The target is a DUF4783 domain-containing protein from Prevotellaceae: MKKLLIALAMFASLSASAKQDADVLGVAFGSTCEETVQKLSKDYGTPKTQSADKLVYLNEMFEGFKADRVELGFQEVQGTTKLNQARFYFVCPSKAAAIAKMKSLAKKMETHYSVSYDEEDGGTAFYKGGSSPLGIGSLFTIFVSPYQGKWTCQLRYGKFQY

The starting design is an 83-residue minibinder: QSISEEEEEEEEEEEEEEEEFEQEFSNNEEKRELIRDIIFILKQIKKKLESIGSPEAAFLVNILERAIQLLRHLKRQLDEEDQ

Predicted structure:
Amino acid sequence: MKKLLIALAMFASLSASAKQDADVLGVAFGSTCEETVQKLSKDYGTPKTQSADKLVYLNEMFEGFKADRVELGFQEVQGTTKLNQARFYFVCPSKAAAIAKMKSLAKKMETHYSVSYDEEDGGTAFYKGGSSPLGIGSLFTIFVSPYQGKWTCQLRYGKFQY
Amino acid sequence: QSISEEEEEEEEEEEEEEEEFEQEFSNNEEKRELIRDIIFILKQIKKKLESIGSPEAAFLVNILERAIQLLRHLKRQLDEEDQ
Repeated sequence: MKKLLIALAMFASLSASAKQDADVLGVAFGSTCEETVQKLSKDYGTPKTQSADKLVYLNEMFEGFKADRVELGFQEVQGTTKLNQARFYFVCPSKAAAIAKMKSLAKKMETHYSVSYDEEDGGTAFYKGGSSPLGIGSLFTIFVSPYQGKWTCQLRYGKFQY
Repeated sequence: QSISEEEEEEEEEEEEEEEEFEQEFSNNEEKRELIRDIIFILKQIKKKLESIGSPEAAFLVNILERAIQLLRHLKRQLDEEDQ
């Protein structure tokens, strides 16, 4: 009984102690869509597409890597928008090239975050890193997936639920 | 003429099948991303419980391992649907 209570207290403390500020492209998760557009305007200019729940930018840089597409997702909470997801697409000429890009991107992210590697059944690996702004889970995942008939490496932050 | 009409019909059917496959693949990819996220969280909890080392924590670790196995099985089923 006492040891189980200690385990539950450690689990609750993990959730509380893991809370920290989290951002993407210098924009904090939880920022409004308007704040996000304003903060990104210097480096990314005007979004290709802007709606209440999504921003799309094309051909933009992330940490020295060229992303063919960047998507920023927003959750509507009580009449406001809150940035809760980001996804970067890196188009590659082959699966092997996408895997190499994934490893390079993971190495770059290791300069900022703790990053862990995982291997799926069937041999396709992925990386997860950072800490969720909600106290449990990772900040981002790096993985390989086909997108619109092409191999991509993708970096996905979230999706967080506020 | 009739060959041309058959070619147009076959191309239209192939486009519809490709669109349906791409939509189903996209939906299943979202599910796989969710499953990977859940597995990661369960592994984090498992690691913390293992560091406690009590018999009660070990019991919970066993439950989490079974949950992770079931989630991996579900993900494999989604992979098979896409093939």

The site centres on a group of target strands bearing basic (R87, K128, R156), acidic (D118, E120) and aromatic (F126, F143) side chains. Loop residues D121 and I136 to S138 and a helical segment including A7 and M10 complete it. All structures and binding effects here are predictions, not measurements, and may be mistaken. Each round changes the current lead, initially the starting design, which has no reliably modelled position on the target.

Round 1 makes E29->Y/E33->R/I45->L/K48->V in the binder's first helix, and the variant underperforms in silico. Neither version docks convincingly, so no contact explains the difference. The changes are dropped.

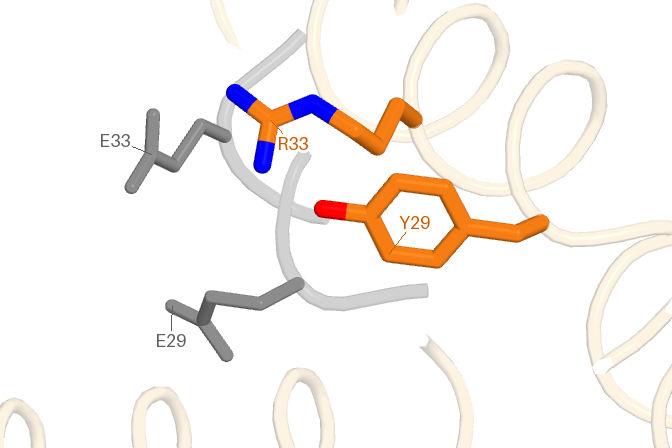
E33->R and E29->Y, with the old binder overlaid on the new pose and no target residue in range; close-ups show old side chains in gray, new ones in orange and target residues in blue. Here and below, any dashes link polar atoms that lie close in one sampled model; the text follows the consensus of the predictions, so the two can differ.

Round 2 tries I52->V, with essentially no predicted effect. Removing one carbon from this first-helix side chain leaves the placement uncertain, and the starting design stays.

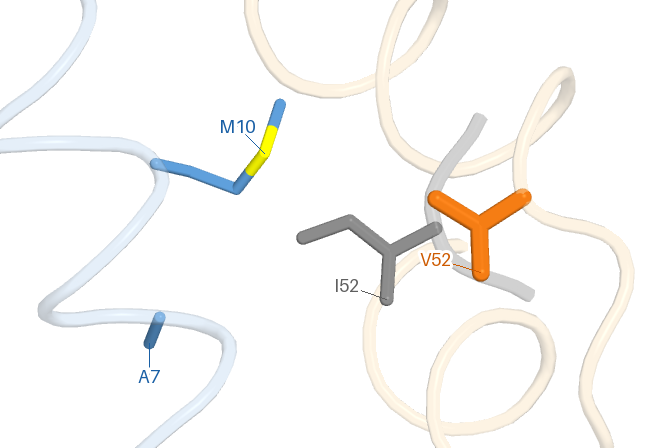
I52->V with target A7 and M10.

In round 3, R36->S/F40->L/I41->P/S51->D is computed to be unfavorable. Proline can disrupt a helix, but with several changes and no dependable complex, the cause is unclear. None is kept.

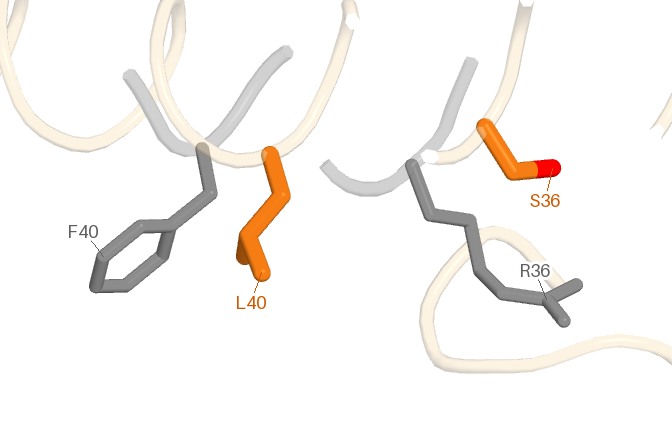
F40->L and R36->S, with the old binder overlaid on the new pose and no target residue in range.

Round 4 introduces F21->M, which is predicted to boost binding and becomes the current lead. The binder now docks in a credible position. M21, in the first helix, makes no lasting contact with the target, so the benefit of this more flexible side chain is presumably indirect.

Farther along that helix, E33 forms salt bridges with target R87 and R156, D37 with target K128 and R156, and R36 with target E120. Binder F40 rests against target K128, G137 and S138.

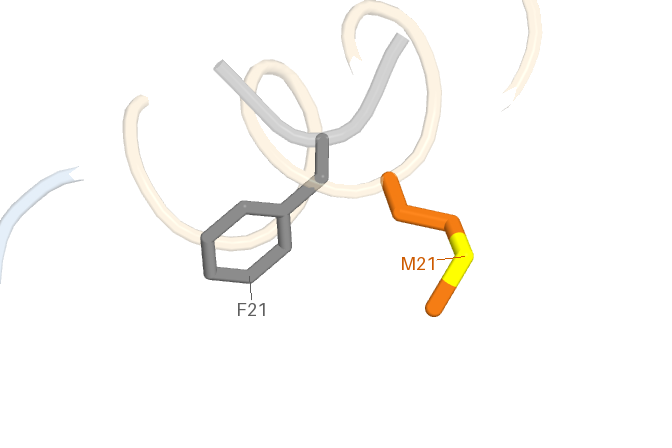
F21->M, with the old binder overlaid on the new pose and no target residue in range.

Round 5 combines E33->M/F40->R and is predicted to diminish binding sharply. The docking becomes unreliable. Methionine cannot replace E33's ionic pairing with the target arginines, while arginine at 40 would bring positive charge toward target K128. Either could be responsible, and both are discarded.

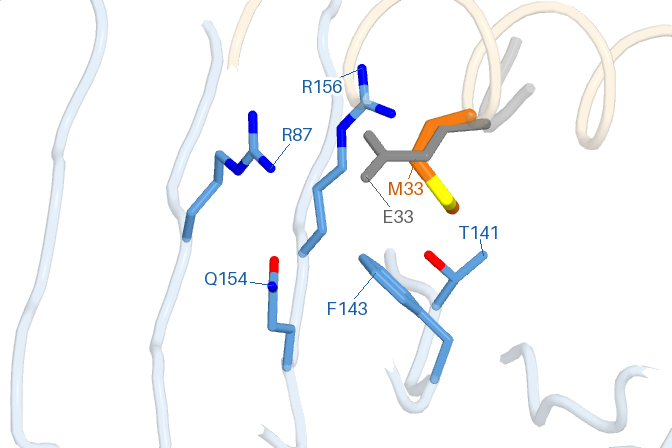
E33->M with target R87, F143 and R156.

Round 6 tests E33->D, which underperforms in silico and is set aside. Aspartate keeps the charge but is one methylene shorter, and the binder loses its well-defined placement. Glutamate probably supplies the reach needed to engage target R87 and R156 while lying against target F143.

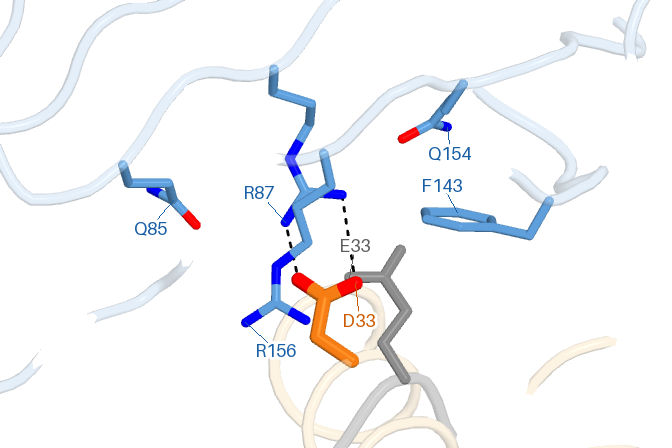
E33->D with target R87, F143 and R156.

For round 7, E33->H/D37->E/Q44->N/F59->L is computed to be strongly unfavorable, and the current lead stands. No trustworthy complex remains. Histidine removes the negative charge at 33, glutamate lengthens the acid facing target K128 and R156, and asparagine shortens the side chain that hydrogen-bonded to the backbone of target G137. F59, in the second helix, had no persistent contact. Their effects cannot be separated.

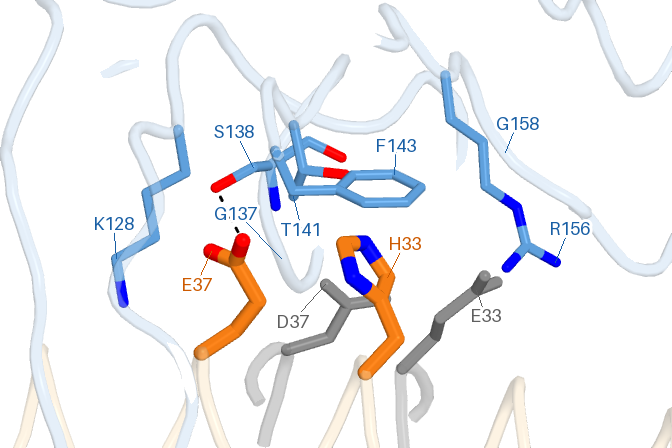
E33->H and D37->E with target K128, F143 and R156.

Round 8 pairs R36->Y/I52->R, and the variant underperforms badly in silico. R36 lay against target F126 and paired with target E120, whereas I52 had no regular partner. Tyrosine could offer packing but no positive charge, which may help explain why the docking turns uncertain, although arginine at 52 could also contribute. Neither is retained.

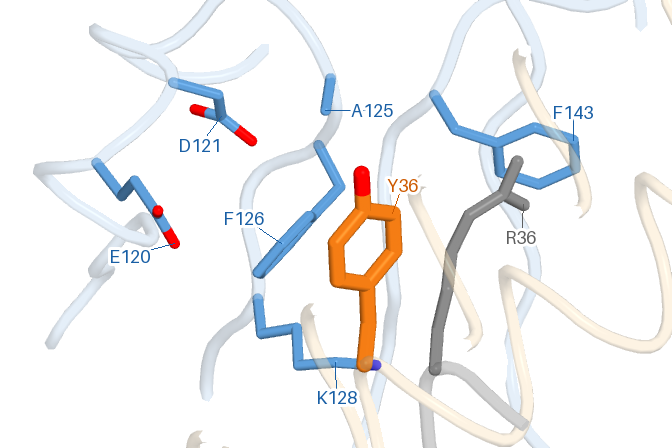
R36->Y with target E120, F126 and F143.

In round 9, E22->Q/E30->R/E33->Q/I45->A is predicted to diminish binding greatly and is rejected. The binder again has no clear placement. E22 only grazed target Q148, and E30 and I45 had no stable contacts. Suspicion therefore falls on position 33, where glutamine keeps glutamate's length but lacks the charge for salt bridges.

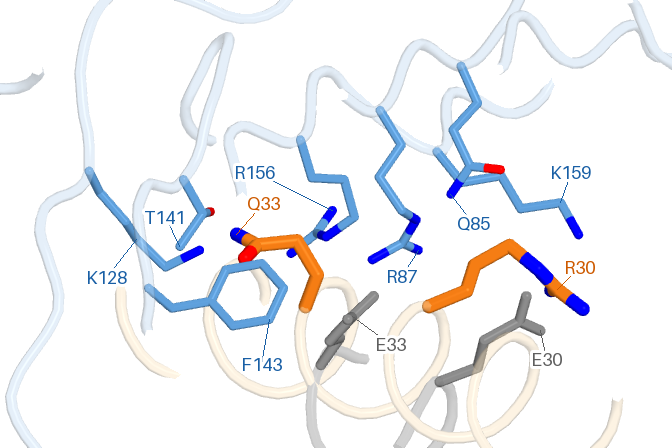
E33->Q and E30->R, overlaid on the earlier design's pose, with target R87, R156 and K159.

Round 10 makes R76->K in the second helix, and the computed outcome is about neutral. Arginine's salt bridge to target D121 disappears and lysine finds no replacement, suggesting that this pairing contributes little. The current lead keeps R76.

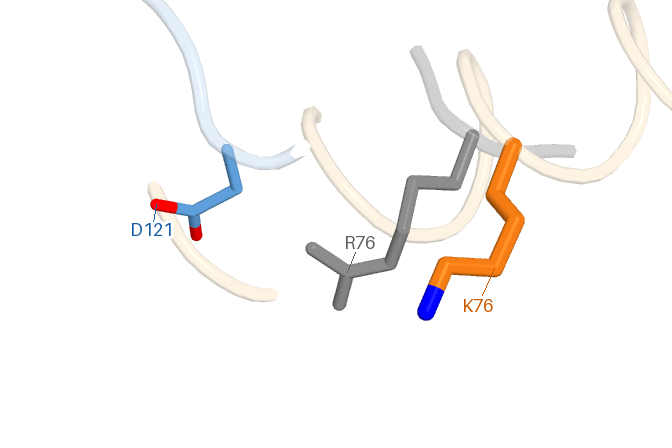
R76->K with target D121.

Round 11 tries F40->V, which is computed to be unfavorable and is not adopted. The variant cannot be placed with confidence. Valine is probably too small to cover target K128, G137 and S138 as the phenyl ring did, and its branching is also less suited to a helix.

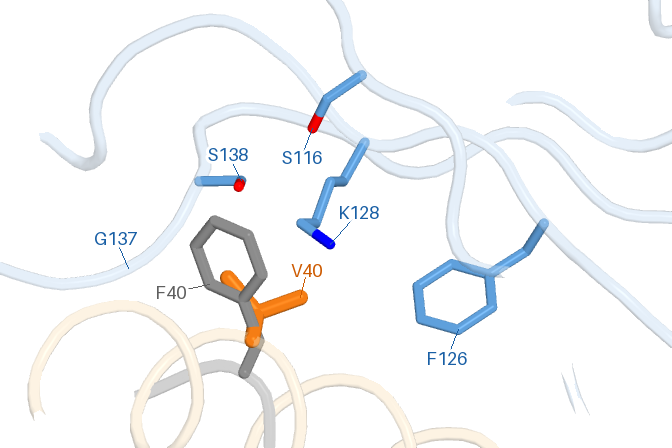
F40->V with target K128, G137 and S138.

With E30->Q/D37->Y/E56->F/R72->A, round 12 underperforms by a wide margin in silico, leaving the current lead in place. E30 and E56 had no steady partners, and R72 only brushed target D121. The likeliest reason the docking becomes doubtful is that a bulky, neutral tyrosine replaces the acid that paired with target K128 and R156.

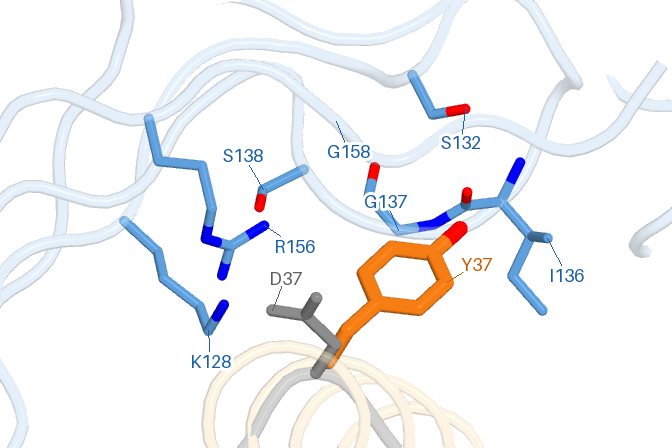
D37->Y, overlaid on the earlier design's pose, with target K128, G137 and R156.

Round 13 brings E18->M/F40->W, which is predicted to boost binding substantially and becomes the current lead. Position 18 has no lasting target contact before or after. W40 retains phenylalanine's packing against target K128, G137 and S138 and extends it to target D118 and F126. The broader indole ring plausibly fills this patch better, though it is not tested apart from M18. The binder also shifts: R36 now meets target F143 and approaches the like-charged target R156, and R72 settles against target D121.

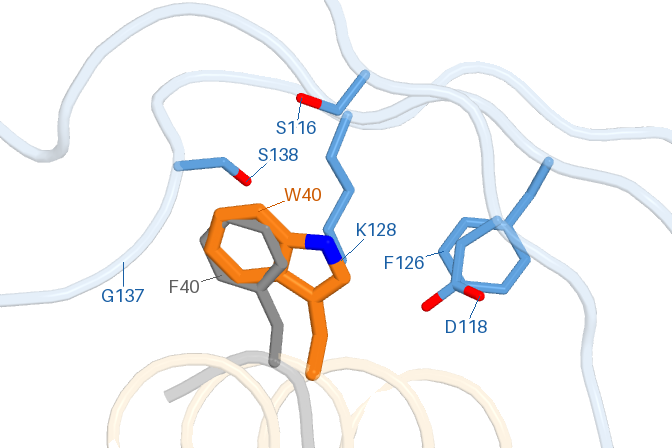
F40->W with target D118, F126, K128, G137 and S138.

In round 14, E24->P/E29->K/K48->R/K75->R outperforms the current lead in silico, and the whole set is carried forward. R75, in the second helix, preserves lysine's salt bridge to target E120, and R48 newly grazes target M10 and L14. P24, like the glutamate before it, has no steady contact. K29 gives up a hydrogen bond to target S145 and sits near the positive target R87, while a shift of the binder takes F25 off target P146. This mixed picture does not readily explain the gain.

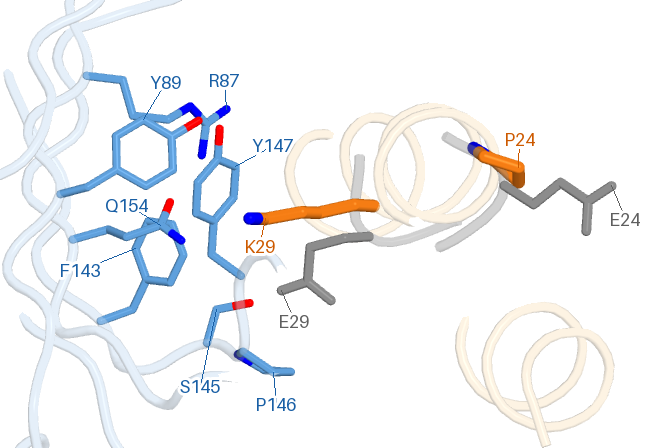
E29->K and E24->P with target R87, S145 and P146.

Round 15 applies E19->Y/K29->R/L49->N/R75->L, a set predicted to diminish binding and not taken up. R29 adds a hydrogen bond to target Y89 but remains near target R87, and leucine at 75 loses the salt bridge to target E120. Positions 19 and 49 still lack stable contacts. As the binder moves, E30 pairs with target K159 and I45 meets target F11, but E33 loses its packing on target F143, and R36 on both target F126 and F143. The new contacts apparently fail to offset these losses.

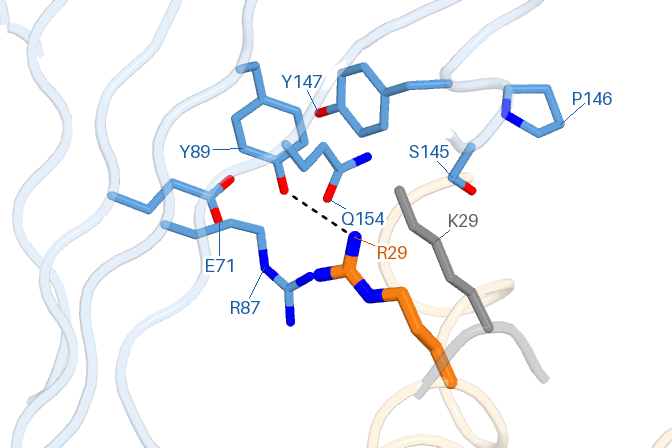
K29->R with target R87, Y89 and S145.

Round 16 makes E22->A/D37->N, which is computed to be highly unfavorable and is discarded. The modelled complex is no longer dependable. E22 had no persistent contact in the current lead, so D37 is the likelier explanation: asparagine matches its size but cannot form salt bridges with target K128 and R156.

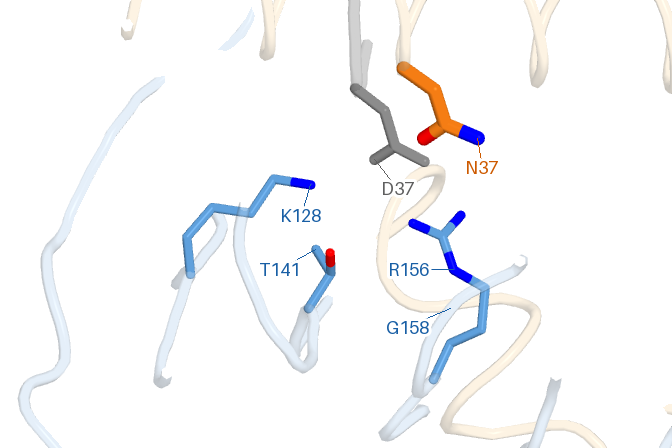
D37->N, overlaid on the earlier design's pose, with target K128 and R156.

In round 17, R36->M is predicted to diminish binding steeply, so arginine stays. Methionine still lies against target F126 and F143, adds target T141 and removes the positive charge near target R156, but it loses the salt bridge to target E120. The binder shifts, and W40 loses its packing with target D118 and F126, as does I41 with target G137. New bonds from R72 to target D118 and from R76 to the backbone of target D121 do not compensate. Arginine's charged tip seems to help hold the helix where its neighbors pack well.

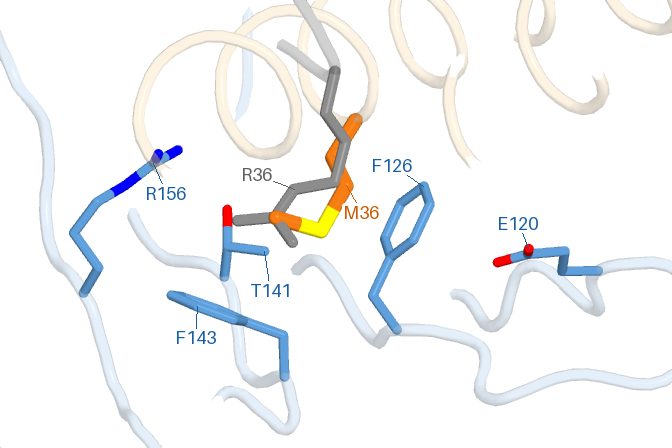
R36->M with target E120, F126, F143 and R156.

The best design overall comes from round 14 and carries E18->M/F21->M/E24->P/E29->K/F40->W/K48->R/K75->R. It far outperforms the starting design in silico and has a confidently predicted interface.

Its sequence is: QSISEEEEEEEEEEEEEMEEMEQPFSNNKEKRELIRDIIWILKQIKKRLESIGSPEAAFLVNILERAIQLLRHLRRQLDEEDQ

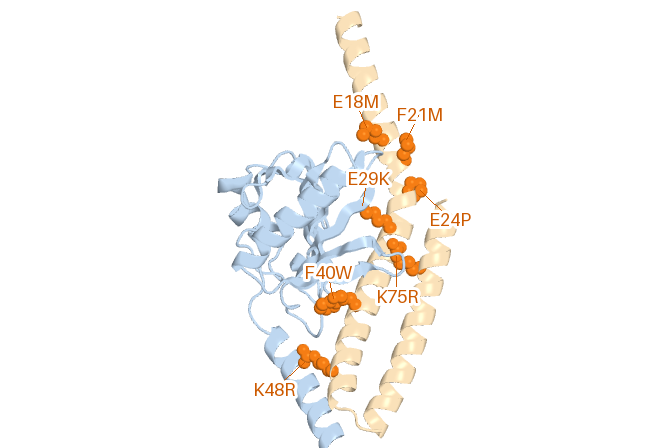
The final complex, with the target in pale blue, the binder in pale orange and side chains that differ from the start as orange spheres.

For this target, the predictions favor a helix that presents binder positions 33, 36, 37 and 40 to the strands and adjoining loop. Position 33 calls for glutamate, with both the charge and the reach to engage target R87 and R156. Position 37 appears to prefer aspartate against target K128 and R156, although its replacements all came with other changes. Position 36 favors arginine, which packs against target F126 and F143 while pairing with target E120. Position 40 favors a large aromatic side chain, with tryptophan in the best design.

Around this core, binder I41 and I52 provide nonpolar packing on target I136 and A7, respectively. Basic side chains at 43, 75 and 76 complement target D118, E120 and D121, though the last pairing appears dispensable. Methionine at 21 is favored despite having no steady target contact. The predictions argue against neutralizing 33, 36 or 37, shortening 33, shrinking 40, or gaining peripheral contacts at the expense of the central packing.